Client: The target is a bacterial DUF2442 domain-containing protein.

Target sequence: MNPCVKTVQVTDDYSLILQFTDGSRGVYDCKPLLDFGVFKELRDKPYFKRAAVEHGTVVWPHEQDICPDTLYLDSVKLENAT

Starting minibinder: SEERRRRIYHAAHTYDPEVLRRMIRGASREELEEVLEYMERKYRKLVEHFGRSDDPFFRQYEFRLEIVREEIRRR

Co-folded model of the target and the binder:
């Protein structure tokens, strides 16, 4: 089982800054999602900023979620402190 | 324990059907019922807000619900 999301912070550029339970950090770009279905609502920046951690992944108030394995495997890792 | 609950809720959020099937194979009936209740509650909120549609997000969610339901029925 891949590490889960521990914390999330949002950016003004539709990115998620993630800390995972293994101590690693990554940046996930949500822009590709914004054209699809329930994720179109994320275009509203005040709504996008309401992202929260729920049970190890990122969820928005109307229950849009992202698979936690996708978040871990597809984020760009932050490796400034190797 | 907390690790067991993390596994159950990780399964509730995984999109890949094969990963989901593998994760729930080892779960107890009680764990399956708990995750199903959680998934159904979230699904009801999604439908309430967006309306039911052929959106790929809804299709994958409905498919995952049926996977959990089938596993419960097999036991």
């Amino acid at each position: 089982m891949n590490p889960c999301v521990k914390t999330v912070q949002v950016t003004d550029d539709y990115s998620l800054i993630l800390q995972f339970t293994d101590g690693s950090r990554g940046v996930y770009d949500c822009k590709p999602l914004l054209d699809f279905g329930v994720f179109k609502e994320l275009r509203d920046k005040p709504y996008f900023k309401r992202a929260a951690v729920e049970h190890g992944t990122v969820v928005w108030p109307h229950e849009q979620d992202i698979c936690p394995d996708t978040l871990y495997l597809d984020s760009v890792k932050l490796e400034n402190a190797t | 324990s907390e690790e067991r609950r993390r596994r159950i809720y990780h399964a509730a959020h995984t999109y890949d059907p094969e990963v989901l099937r593998r994760m729930i194979r080892g779960a107890s009936r009680e764990e399956l019922e708990e995750v199903l209740e959680y998934m159904e509650r979230k699904y009801r909120k999604l439908v309430e807000h967006f309306g039911r549609s052929d959106d790929p997000f809804f299709r994958q969610y409905e498919f995952r619900l049926e996977i959990v339901r089938e596993e419960i029925r097999r036991r």

Consultant: All structures and binding effects here are computed, and would need experiments to confirm them.

Client: What does tyrosine in place of binder Phe57 do?

Consultant: Phe57 rests against target Val38 and Phe39. The edit is predicted to be neutral. Tyrosine keeps that packing and hydrogen-bonds to target Asp65 and the Glu63 and Asp65 backbones, but hydrogen bonds lost elsewhere may offset this.

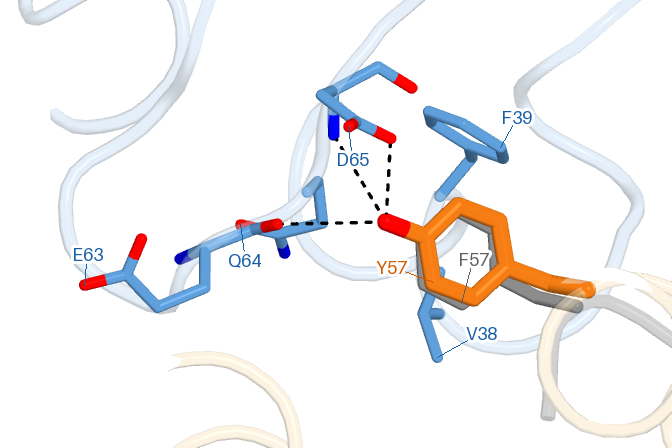
Tyrosine (orange) in place of Phe57 (gray), with target Val38, Phe39, Glu63 and Asp65 (blue). These views use one predicted model apiece and draw its polar contacts as dashes; only those that persist from model to model count as bonds in the text.

Client: And histidine in place of Phe57?

Consultant: The calculation shows no preference. Histidine also covers target Val38 and Phe39 and bonds to Asp65, while binder Tyr15 loses a bond to that aspartate, suggesting an even trade.

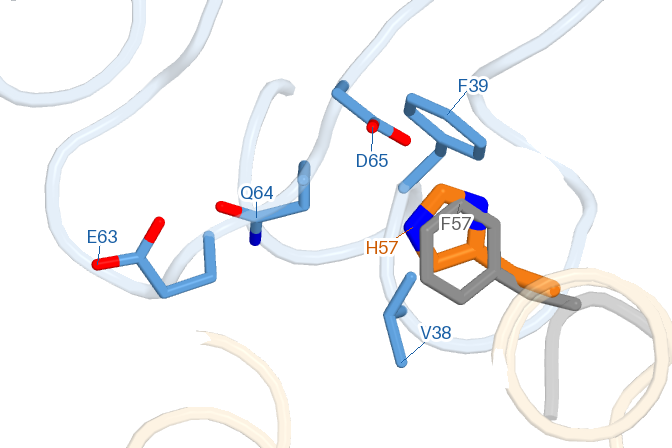
Histidine in place of Phe57, with target Val38, Phe39 and Asp65.

Client: What about asparagine in place of Tyr15, with serine in place of Asp55?

Consultant: Both sit in loops: Tyr15 contacts target Asp65, Ile66 and Cys67, and Asp55 meets target Gly37 and Val38. The pair is predicted to be neutral. Asparagine only grazes Cys67 and serine has no lasting partner, so the contacts don't explain this tolerance.

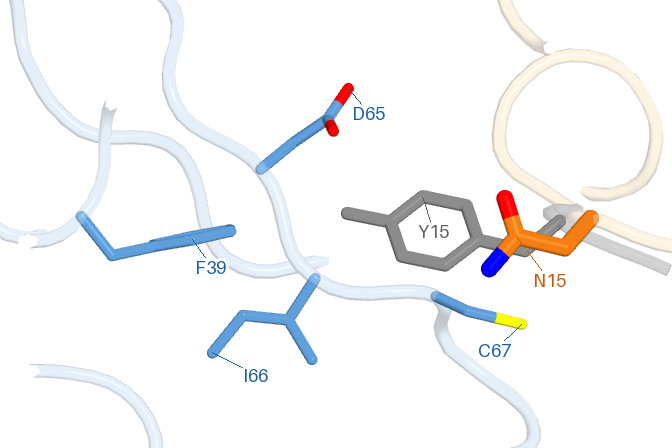
Asparagine in place of Tyr15, with target Asp65, Ile66 and Cys67.

Client: Isoleucine in place of Tyr9?

Consultant: Tyr9, in the first helix, lies against target His55. This candidate is expected to be a weaker binder. Isoleucine still touches His55, but binder Tyr38 no longer does. A flat ring may suit that histidine better than a branched chain.

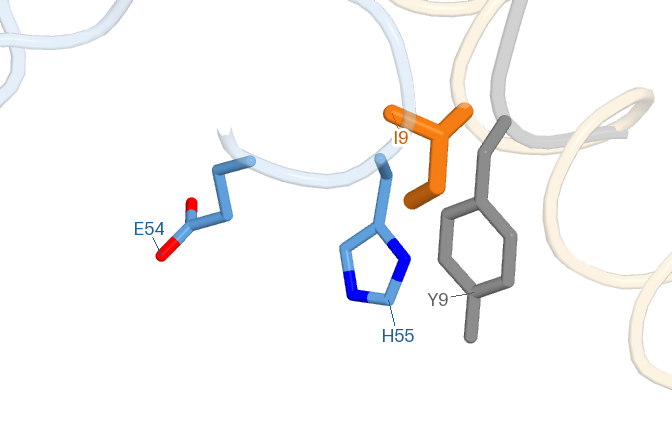
Isoleucine in place of Tyr9, with target Glu54 and His55.

Client: How does phenylalanine in place of Tyr38 fare?

Consultant: Tyr38 meets target His55 from the third helix. The candidate comes out level in the prediction. The ring keeps that contact, so the hydroxyl seems dispensable in this parent.

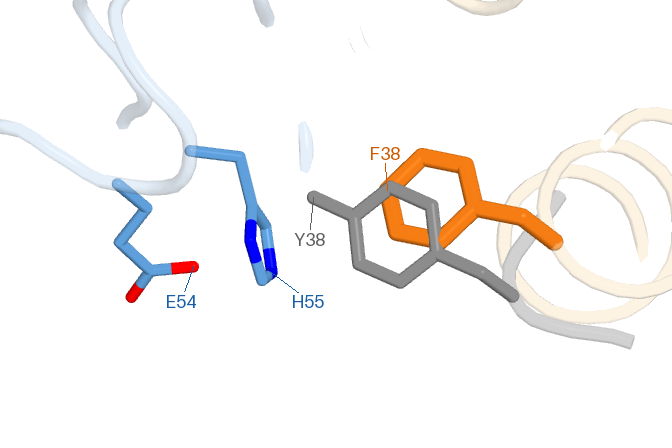
Phenylalanine in place of Tyr38, with target Glu54 and His55.

Client: Asparagine in place of Phe50?

Consultant: Phe50, in the third helix, nestles among target Val38, Glu41, His62 and Gln64. The modelled interface deteriorates. Asparagine reaches only Val38, and is probably too small to fill the space.

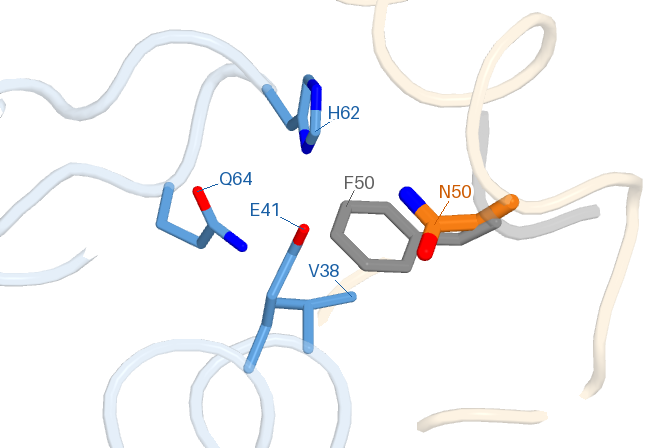
Asparagine in place of Phe50, with target Val38, Glu41, His62 and Gln64.

Client: What happens with arginine in place of His13?

Consultant: His13, in the first helix, touches target Thr57 and Pro68 and hydrogen-bonds to Asp65. Predicted binding is about unchanged. Arginine forms salt bridges with target Glu54 and Asp65, perhaps balanced by packing lost elsewhere.

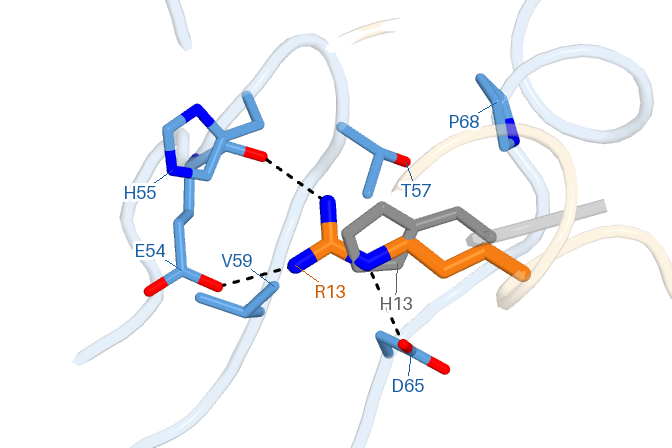
Arginine in place of His13, with target Glu54, Thr57, Asp65 and Pro68.

Client: Arginine in place of Lys42, together with valine in place of Phe57?

Consultant: Lys42, in the third helix, pairs with target Glu63; Phe57, in the fourth, covers target Val38 and Phe39. The calculation favors this candidate, which becomes the parent. Arginine bridges target Glu63 and Asp65 and bonds to the Glu63 backbone, while valine just brushes Val38. Arginine's broad charged group plausibly suits these acids, though this pair alone cannot assign credit.

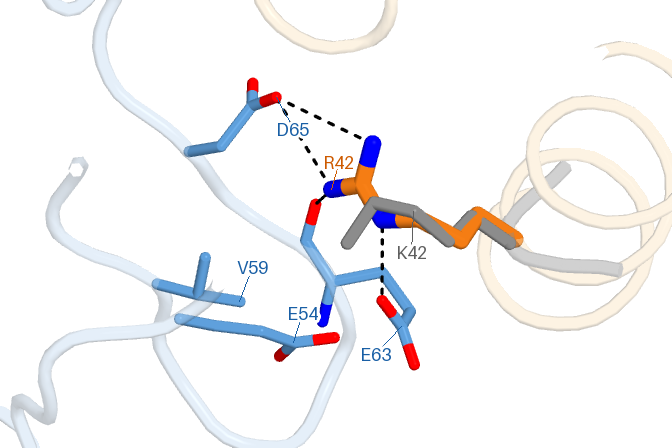
Arginine in place of Lys42, with target Glu63 and Asp65.

Client: Tyrosine in place of Phe50?

Consultant: Phe50 still contacts target Val38, Glu41, His62 and Gln64. The modelled interface holds steady. Tyrosine packs against Val38 and His62 and hydrogen-bonds to the other two, apparently an equivalent fit.

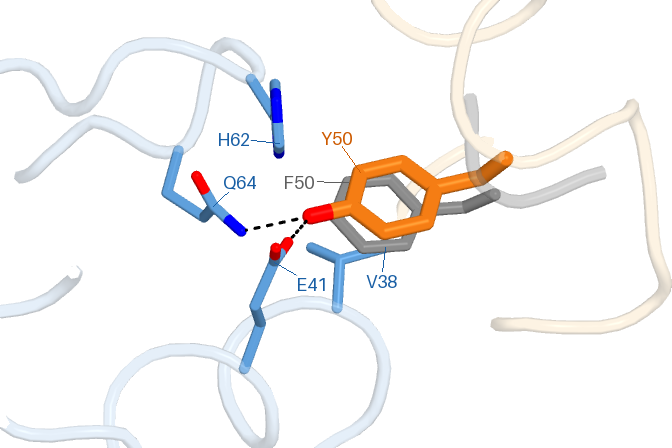
Tyrosine in place of Phe50, with target Val38, Glu41, His62 and Gln64.

Client: And glycine in place of Arg42?

Consultant: Arg42 holds target Glu63 and Asp65. The edit is predicted to be strongly deleterious. No reliable bound arrangement emerges, probably because glycine removes those salt bridges and may loosen the helix.

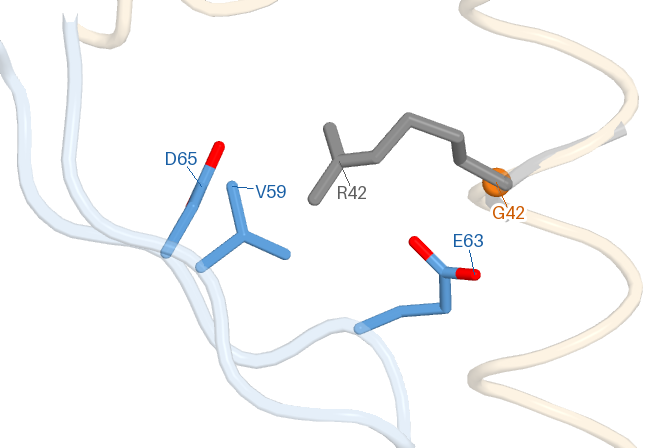
Glycine in place of Arg42, overlaid on the parent's pose, with target Glu63 and Asp65.

Client: Tyrosine in place of Val57?

Consultant: Val57 scarcely reaches target Val38. This candidate comes out ahead in the prediction and becomes the parent. Tyrosine packs against target Val38 and Phe39 and bonds to Asp65 and the Glu63 and Asp65 backbones, likely filling room that valine leaves. Since Tyr57 with Lys42 only matches the start, Arg42 appears to contribute too.

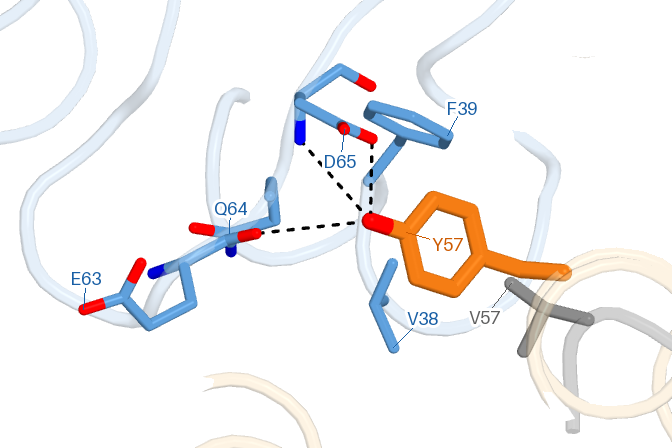
Tyrosine in place of Val57, with target Val38, Phe39, Glu63 and Asp65.

Client: What of tyrosine in place of His10, plus leucine in place of His13?

Consultant: His10 touches target Cys4, Gly56 and Pro68 and bonds to the His55 backbone; His13 contacts target Thr57 and Asp65. The calculation heavily disfavors the pair. Tyrosine shifts toward target Met1 and Asp69, and leucine meets target His55, Thr57 and Pro68 but misses Asp65. Either change could be responsible.

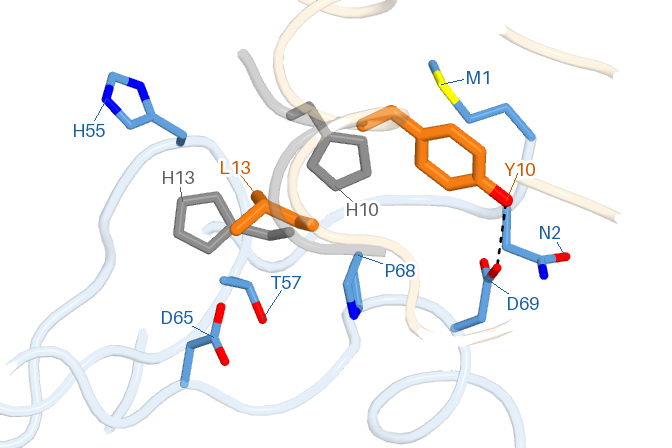
Tyrosine in place of His10 and leucine in place of His13, with target Met1, His55, Asp65 and Asp69.

Client: Glycine in place of Tyr15, with tryptophan in place of Phe50?

Consultant: Tyr15 lies along target Asp65 to Cys67, and Phe50 among target Val38, Glu41, His62 and Gln64. A much weaker binder is expected. Glycine keeps only a faint touch on Cys67, and tryptophan loses His62 and Gln64. Loop flexibility or excess bulk might each play a part.

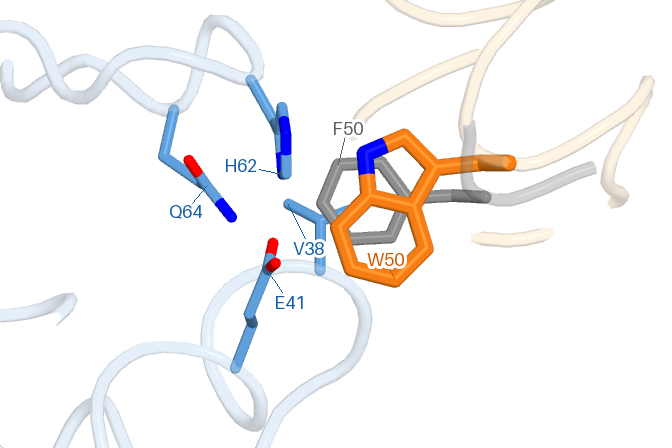
Tryptophan in place of Phe50, with target Val38, Glu41, His62 and Gln64.

Client: What does leucine in place of His13 do alone?

Consultant: His13 touches target Thr57 and bonds to Asp65. The modelled interface deteriorates sharply. Leucine settles against target His55 and Pro68 instead, and binder His10 loses its bond to the His55 backbone. Given that arginine is tolerated in the starting design, this position seems to need a polar group that reaches Asp65.

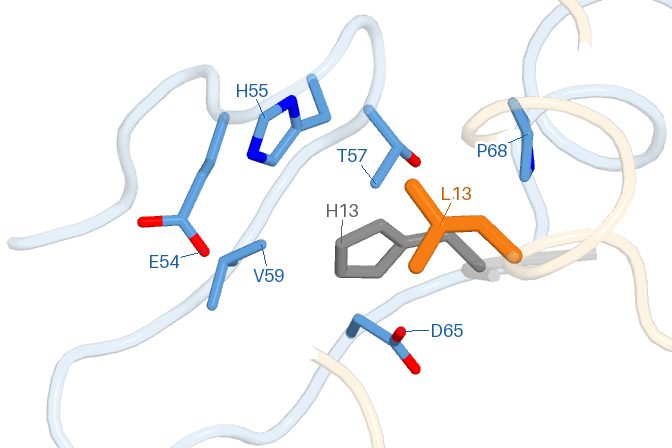
Leucine in place of His13, with target His55, Thr57, Asp65 and Pro68.

Client: Lysine in place of Tyr38, and threonine in place of His49?

Consultant: Tyr38 now bonds to target Glu54 besides touching His55; His49, on the same helix, bonds to target Glu41 and His62. The candidate falls far behind in the prediction. Lysine finds no stable partner, and threonine merely rests on His62. The lost hydrogen bonds may matter, but the edits cannot be separated.

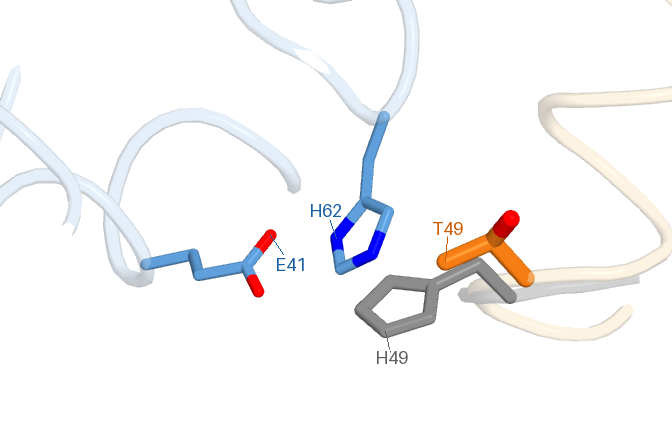
Threonine in place of His49, with target Glu41 and His62.

Client: Methionine in place of Arg7, with asparagine in place of His13?

Consultant: Arg7, in the first helix, leans on target Met1, while His13 engages target Thr57 and Asp65. Together the edits are predicted to be highly deleterious. Methionine hardly meets Met1, and asparagine bonds to the target His55 backbone instead of Asp65. That fits a need to reach the aspartate, although the methionine may share the blame.

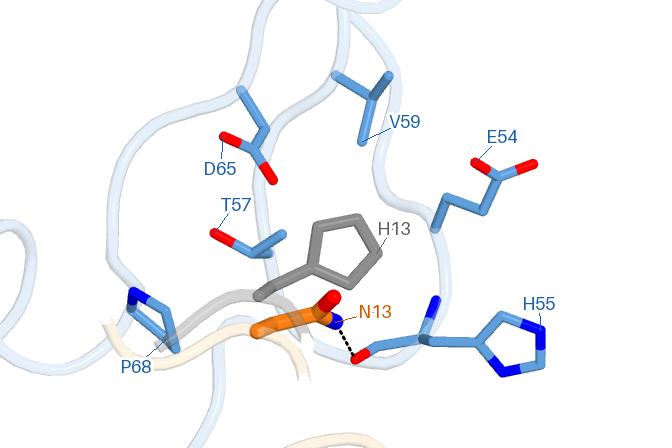
Asparagine in place of His13, with target His55, Thr57, Asp65 and Pro68.

Client: How about arginine in place of Phe63?

Consultant: Binder Phe63, in the fourth helix, has no persistent target contact. The modelled interface improves, and the edit is kept. Arginine makes no lasting contact either, but neighboring binder Arg64 gains a salt bridge to target Asp65, so the effect may be indirect.

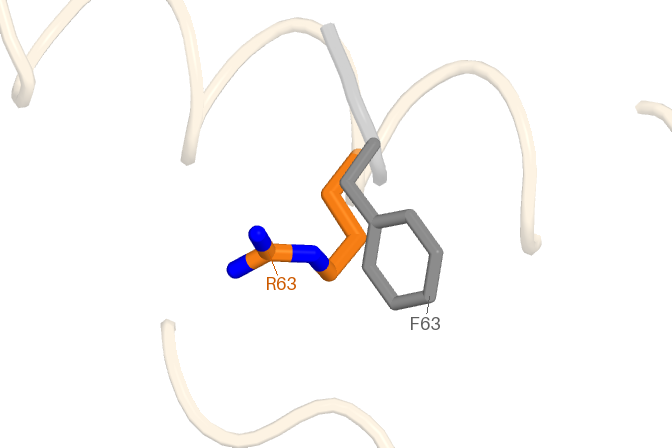
Arginine in place of Phe63, with no target residue near enough to draw.

Client: Which design is best overall?

Consultant: The one carrying Arg42, Tyr57 and Arg63. It is expected to be a much stronger binder than the start, and its interface is modelled with confidence.

Its sequence: SEERRRRIYHAAHTYDPEVLRRMIRGASREELEEVLEYMERRYRKLVEHFGRSDDPYFRQYERRLEIVREEIRRR

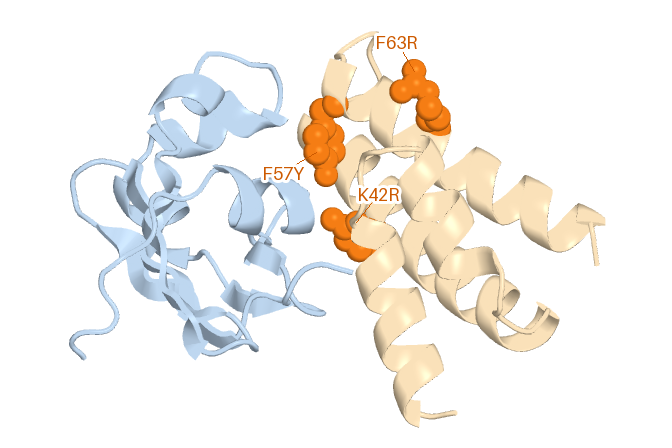
The final complex, with the target pale blue, the binder pale orange and side chains that differ from the start as orange spheres.

Client: What does this target want from a binder?

Consultant: The predictions favor surrounding target Glu63 and Asp65 with positive charges and hydrogen-bond donors. On the binder, that means arginine at 42, histidine or possibly arginine at 13, and tyrosine at 57, whose ring also covers target Val38 and Phe39. Arginine at 63 is favored too, perhaps acting through Arg64.

They also favor aromatic rings at binder positions 9 and 38 against target His55, and phenylalanine or tyrosine at binder position 50. They disfavor glycine at 42, leucine at 13, isoleucine at 9 and asparagine at 50. Keeping binder His10, Tyr15 and His49 looks prudent, though that rests on paired edits, and one pair replaces Tyr15 at no predicted cost.